A helical surface that mixes aromatic rings with glycine, alanine and scattered charges poses a problem of fit: a binder must cover uneven nonpolar ground while satisfying the polar groups around it. Here that surface belonged to a DUF3077 domain-containing protein from Luteibacter, and the binder was a nanobody. All structures and outcomes were predicted by a model, and none was measured.

Target sequence: MRNFMNTADQSSEAACVDPSIHDLLNEATEWLQYSRGVTATLSDLVHEADVVDCKQMSMSLDAVAAMTQAALHLVNEAHVRWHVAQSP

Starting nanobody: QWQLVESGGGLVQAGGSLRLSCTASGFTLSDVLNGWYRQTAGNEREWVAFISRSGSPIYADSVKGRFTISRDNAKNTVYLQMNSLKPEDTAVYYCAAIYLEPDGDSSYVKFYWGQGTPVTVSS

Predicted complex (target, then binder):
Amino acid sequence: MRNFMNTADQSSEAACVDPSIHDLLNEATEWLQYSRGVTATLSDLVHEADVVDCKQMSMSLDAVAAMTQAALHLVNEAHVRWHVAQSP
Amino acid sequence: QWQLVESGGGLVQAGGSLRLSCTASGFTLSDVLNGWYRQTAGNEREWVAFISRSGSPIYADSVKGRFTISRDNAKNTVYLQMNSLKPEDTAVYYCAAIYLEPDGDSSYVKFYWGQGTPVTVSS
Repeated sequence: MRNFMNTADQSSEAACVDPSIHDLLNEATEWLQYSRGVTATLSDLVHEADVVDCKQMSMSLDAVAAMTQAALHLVNEAHVRWHVAQSP
Repeated sequence: QWQLVESGGGLVQAGGSLRLSCTASGFTLSDVLNGWYRQTAGNEREWVAFISRSGSPIYADSVKGRFTISRDNAKNTVYLQMNSLKPEDTAVYYCAAIYLEPDGDSSYVKFYWGQGTPVTVSS
């Protein structure tokens, strides 16, 4: 049983542990998996719907946007760190 | 069997603070995505914050810098610390647990909701 919650929050004091590029990409992957899951679930609901609740749809789409943006930020950070690491 | 119970709502003056709690039973919060939503009197429900299984938070723009989501795995509880509250933060706040179901080559989510805790911010 694995706990991933503390990758960026490793210490009760001002710890100086930076996330690795791998950790950033793993976290981005997690957000993308949830974004895909919500999108697939919405697709099934719309496909089967007699009635679509526009407010529930809106809140689900807002969540998808937030998860995708979080993943993009993490990928961009990983790219920056990789570029810096290639500099001797 | 899966239950989420929110607490900590109430009446507070603008500029004040509240801490909402959501305790899970029947499952482990750190195995799922956790979050908070709110629904205003105008019938619009909106996303507020998520915390990933690894503990990374994300926030809606309207609450960034004022709200903090956190999780205590020993207590199986997720929190929403709400600071610098404004009258527009008045809503019923719902805790959500979002389980990612594996399904072959695709994944689906299930949402589990608490019953809500009302927050009123007076000017």

Numbering is sequential along each chain, not by antibody convention. Initially, the binder's CDR1 and CDR2 surrounded target W31, CDR3 followed the helix from target Q33 to D44, and the framework covered target M59 and A66. Each round mutated the best design so far, called the reference.

Round 1, L33M/I58S, made predicted affinity far lower. In CDR1, L33 had rested against target W31 and Y34, while I58 in CDR2 had covered target W31, A66 and A70. The mutant could not be placed reliably, so lost nonpolar packing was only a plausible cause.

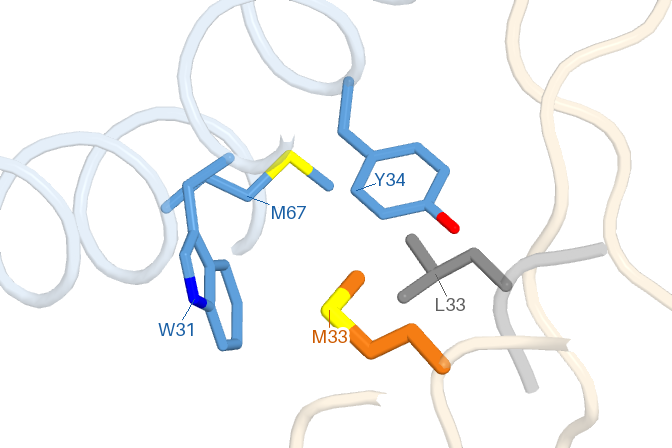
L33M beside target W31, Y34 and M67, with the old side chain gray, the new one orange and target residues blue. These views use one predicted model apiece and draw its polar contacts as dashes; the discussion ignores those that don't recur across predictions.

In round 2, L33Y/L100S also gave much lower predicted affinity. It enlarged the residue facing target W31 and Y34 and removed a CDR3 leucine that had lain against target Q33 and Y34. No dependable pose emerged to distinguish crowding from lost contact.

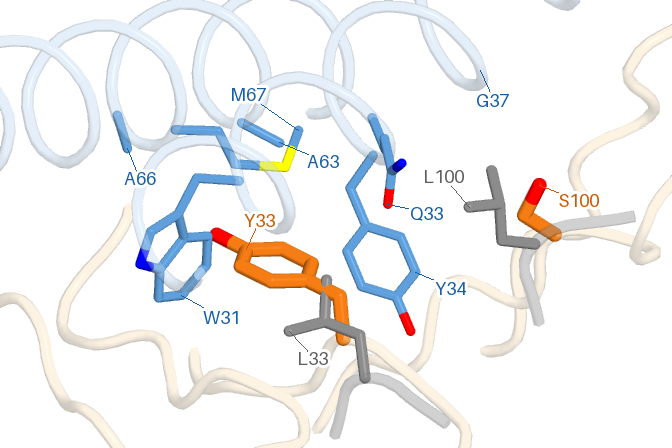
L33Y/L100S near target W31, Q33 and Y34.

With S52N/Y108S, round 3 left predicted affinity essentially unchanged, and the reference stood. In CDR2, N52 kept serine's contact with target W31, reached E30 and hydrogen-bonded to E27. In CDR3, S108 surrendered tyrosine's packing against target A40, T41 and D44 and its hydrogen bond to D44. Either the effects cancelled or the tyrosine contributed little.

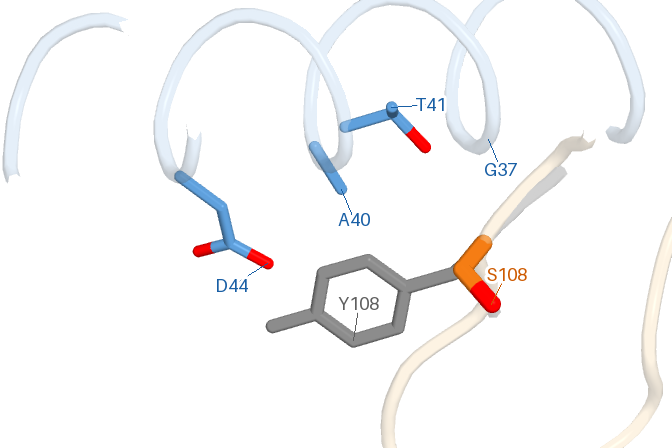
Y108S beside target A40, T41 and D44.

Round 4 introduced P102D/V109A, which had higher predicted affinity and became the reference. Like valine, A109 in CDR3 sat against target G37 and V38 and bonded through its backbone to T41, but it added a hydrogen bond between its main chain and that of G37. The smaller side chain probably let the loop approach the helix more closely. Binder position 102 had no persistent contact before or after, though its contribution was not tested separately.

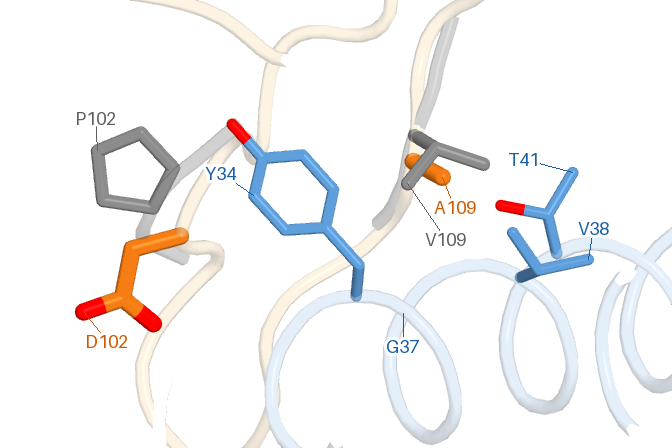
V109A and P102D, with target G37, V38 and T41.

L33V/Y108S, in round 5, raised predicted affinity again and was carried forward. V33 still met target W31 and Y34 but lost the backbone hydrogen bond to Y34, and S108, replacing the well-packed tyrosine, only grazed target G37 and T41. Elsewhere, binder F50 reached target A66 and binder D102 formed a salt bridge with target R36. Trimming the side chains may have let the binder settle differently.

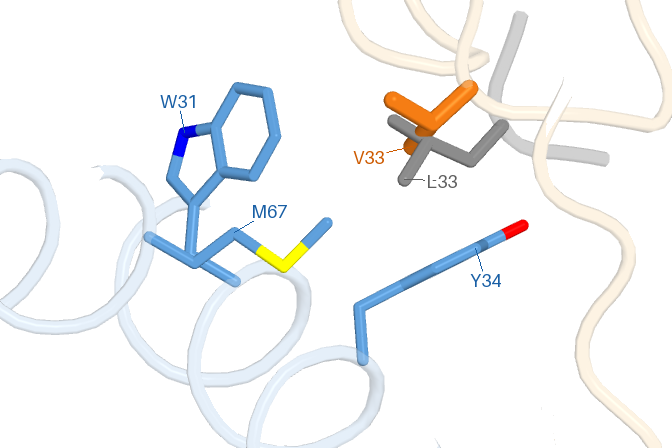
L33V beside target W31, Y34 and M67.

After S107N/A109S in round 6, predicted affinity was lower. Neither new CDR3 residue held a lasting contact. S107 had only brushed the helix, but A109 had supplied packing and backbone bonds at target G37, V38 and T41. A hydroxyl was perhaps costly to bury in so close a fit.

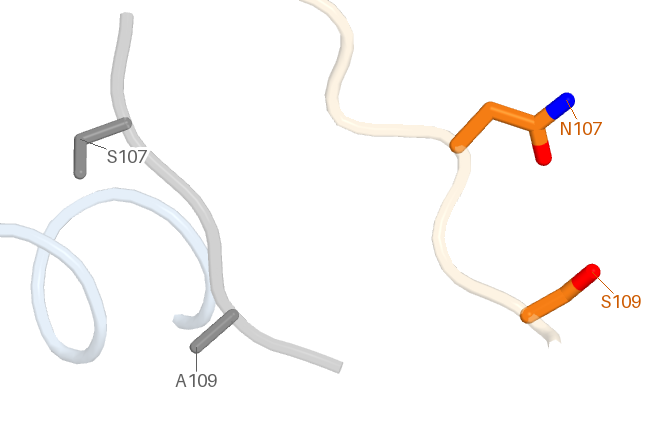
A109S and S107N, with the old binder overlaid on the new pose and no target residue near enough to draw.

Round 7 tested V33L/I58L, and predicted affinity fell sharply. L33 regained its backbone bond to target Y34, and L58 touched target W31, A66 and A70 just as isoleucine had. These contacts did not explain the loss, although both mutations removed β-branching and could have altered the local fit.

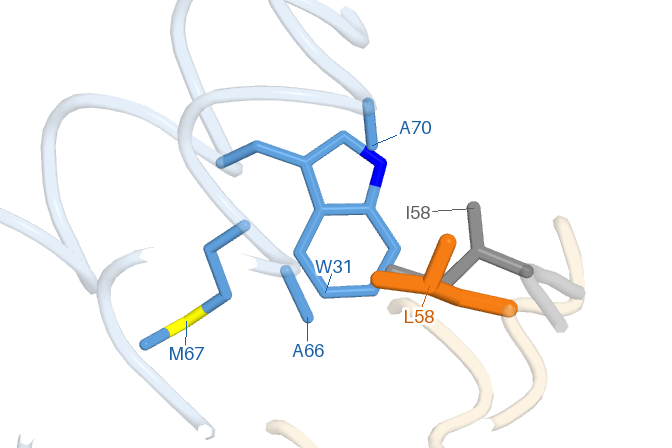
I58L among target W31, A66 and A70.

S56R/I58L lowered predicted affinity in round 8. In CDR2, R56 turned a hydrogen bond with target E27 into a salt bridge, while L58 kept the same neighbours. Nearby contacts rearranged: binder S52 gained target E30 and Y34, but binder R53 lost its salt bridge to E30 and binder F50 left target A66. The new charge pair evidently did not offset the combined cost.

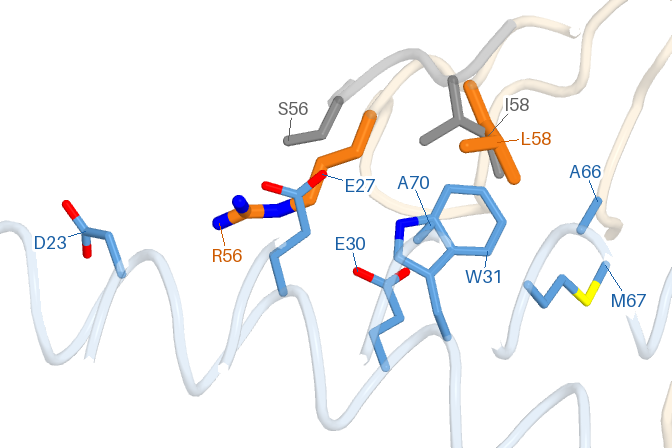
I58L and S56R, with target E27, E30, W31 and A66.

For I58F/D102K in round 9, predicted affinity was far lower. F58 left target W31 and A66 to lie against Q69, A70 and H73, suggesting that the ring did not fit isoleucine's place. K102 hydrogen-bonded to target Q33, but the reversed charge forfeited the salt bridge with target R36.

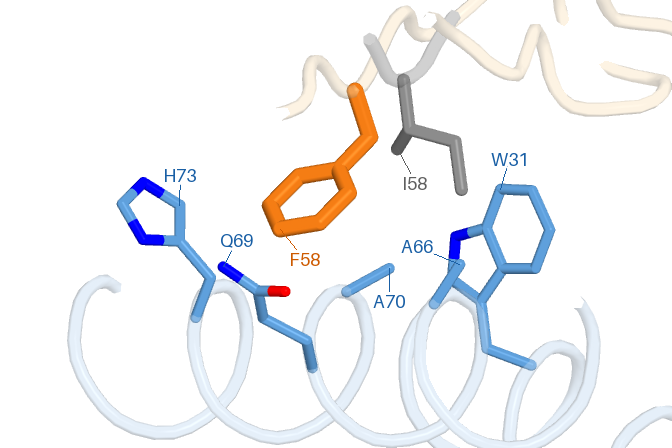
I58F with target W31, Q69, A70 and H73.

Round 10 brought L100I/S107A, whose higher predicted affinity made it the reference. I100 kept target Y34 and released Q33, while A107 packed against target R36, which serine had merely skimmed. A methyl group plausibly suited the aliphatic stem of that arginine. In CDR2, S52 gained a hydrogen bond to target E30, and S52 and R53 both engaged target Y34, although R53's salt bridge to E30 and some packing elsewhere were lost.

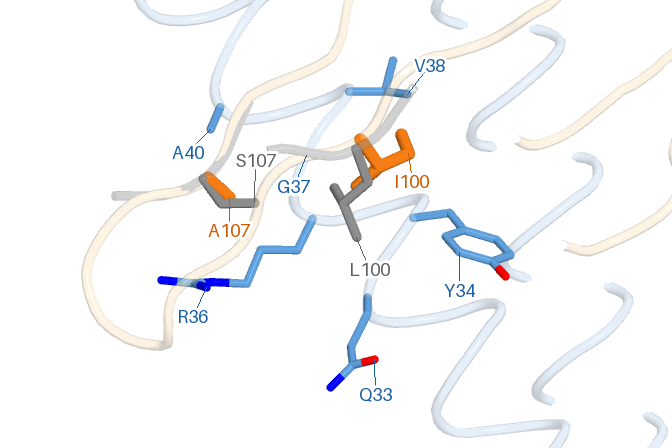
L100I/S107A near target Q33, Y34 and R36.

In round 11, S108T/A109K produced a large drop in predicted affinity. T108 made no stable contact, and K109 scarcely reached target T41, losing alanine's packing and backbone bonds. Binder D102 and A107 also parted from target R36, as though the long lysine had lifted the loop off the helix.

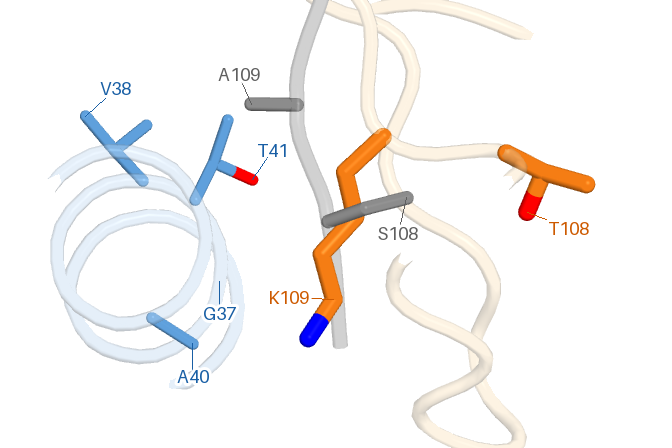
A109K and S108T, with target G37, V38 and T41.

S52F/I100E followed in round 12, with much lower predicted affinity. A bulky ring replaced the serine lodged among target E30, W31 and Y34, and a carboxylate replaced the isoleucine against target Y34. Crowding or a buried charge could have been responsible, but the pose was too uncertain to tell.

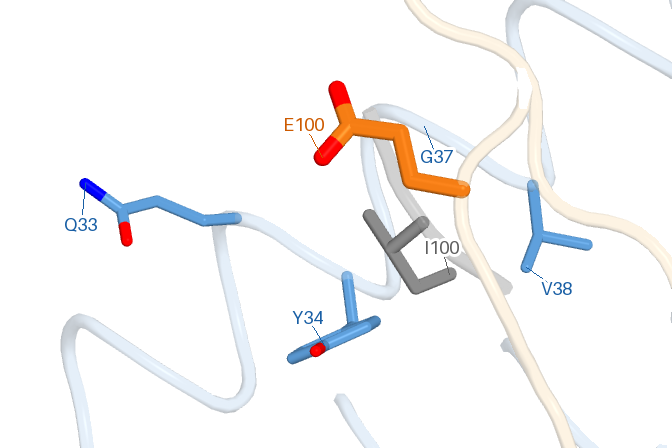
I100E near target Q33, Y34 and V38.

Round 13, S54R/I58L, gave lower predicted affinity. In CDR2, R54 exchanged serine's hydrogen bond to target E30 for a salt bridge, while binder S52 lost its own bond to that glutamate. L58 again preserved isoleucine's contacts. Every pair containing I58L had fared worse, which cast suspicion on leucine's shape without isolating it.

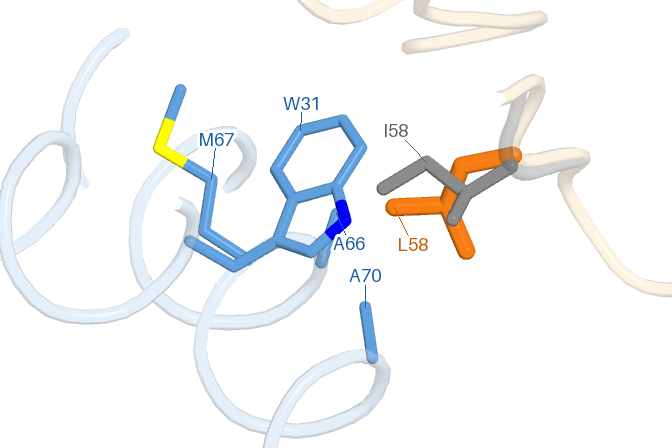
I58L beside target W31, A66, M67 and A70.

With I51Y/A109I in round 14, predicted affinity dropped steeply. Binder position 51 in CDR2 hardly touched target W31 in either form. I109 still packed on the helix and bonded to target T41, but the main-chain bond to target G37 disappeared, consistent with bulk holding the backbones apart. Binder S52 also lost target E30 and Y34.

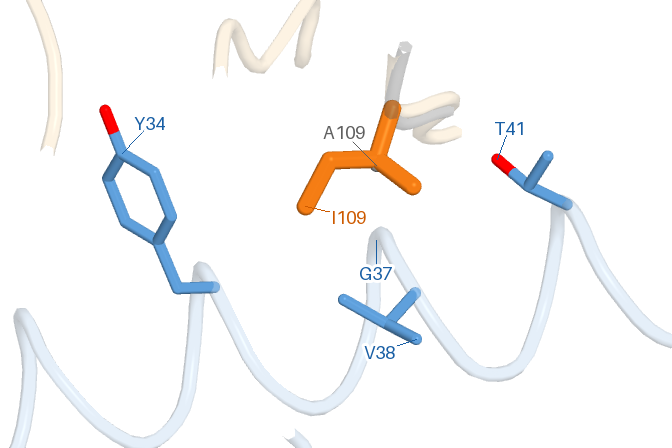
A109I against target G37, V38 and T41.

The S56R/I58F pair of round 15 had far lower predicted affinity. R56 formed a salt bridge with target E27, where serine had hydrogen-bonded, and F58 retained target W31 and A70 but traded A66 for L74. Binder S52 and R53 lost contacts with target Y34, so the larger residues may have displaced CDR2.

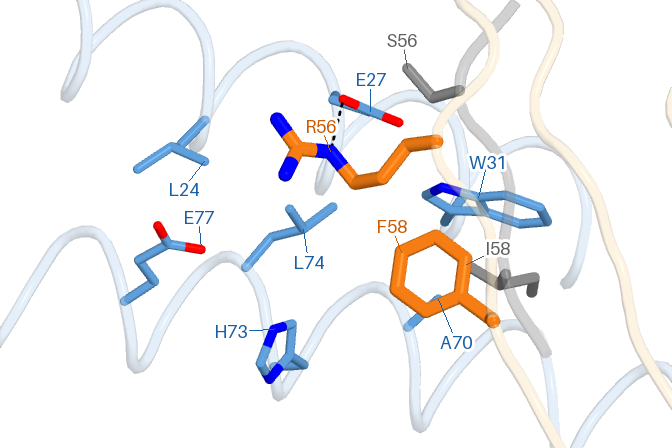
I58F and S56R, with target E27, W31, A70 and L74.

In round 16, I98V/A109R left predicted affinity far below the reference. V98 in CDR3 packed against target V38, which isoleucine had only grazed. R109 reached target D44 in a salt bridge but gave up alanine's backbone bonds, and binder D102 and A107 released target R36. A distant charge pair seemed a poor substitute for a closely seated loop.

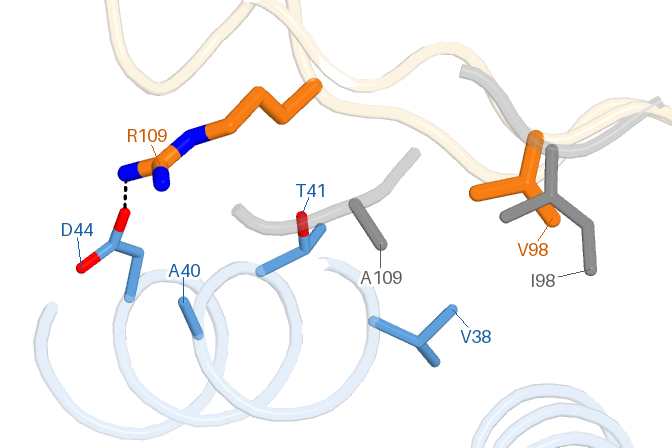
A109R and I98V near target V38, T41 and D44, with the old binder overlaid on the new pose.

Round 17 tried S52K/F111L, and predicted affinity was much lower. K52 replaced serine's hydrogen bond to target E30 with a salt bridge, and L111 in CDR3 kept phenylalanine's contacts with target V38 and S60. The binder shifted, however: framework Y37 lost its hydrogen bond to target M59 and engaged D62, while framework R45 moved from M59 to target S58. Either mutation could have driven this movement.

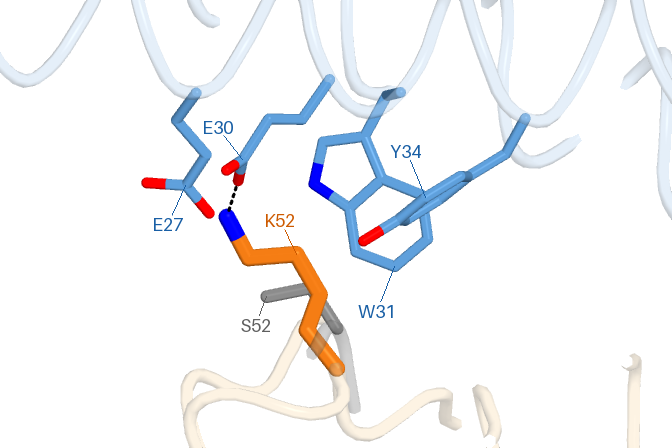
S52K among target E27, E30, W31 and Y34.

The best design was therefore the reference from round 10, carrying L33V/L100I/P102D/S107A/Y108S/V109A, with far higher predicted affinity than the start.

Final nanobody: QWQLVESGGGLVQAGGSLRLSCTASGFTLSDVVNGWYRQTAGNEREWVAFISRSGSPIYADSVKGRFTISRDNAKNTVYLQMNSLKPEDTAVYYCAAIYIEDDGDSASAKFYWGQGTPVTVSS

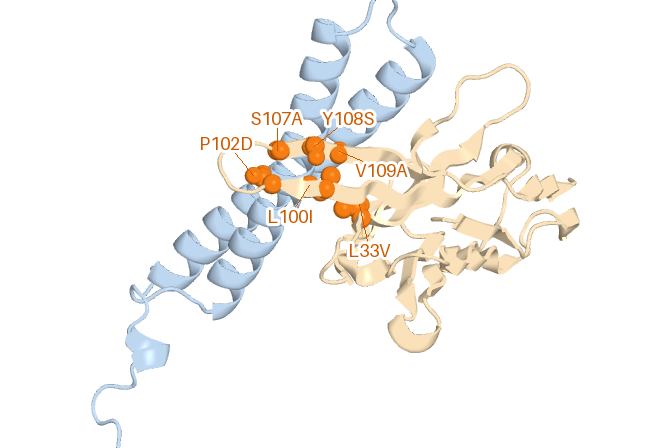
The final complex, with the target pale blue, the binder pale orange and side chains that differ from the start as orange spheres.

Overall, the predictions favored a CDR3 lying close to the helix. This meant a small nonpolar alanine at binder position 109, whose backbone bonded to target G37 and T41, together with an acidic residue at 102 and alanine at 107 to meet target R36. Serine sufficed at binder position 108. Target W31 and Y34 were best covered by binder V33, F50, I58 and I100, while small hydroxyl side chains at binder positions 52, 54 and 56 served target E30 and E27. Framework Y37, R45, W47 and W113, never varied, covered target M59 and A66.

Because mutations came in pairs, the cautions remained inferences. The predictions disfavored bulk or polarity at binder position 109, replacement of isoleucine at 58, large residues at 33 or 52, polar residues at 100 and charge reversal at 102. No design that added a salt bridge through a new lysine or arginine improved on the predicted affinity of the compact fit it replaced.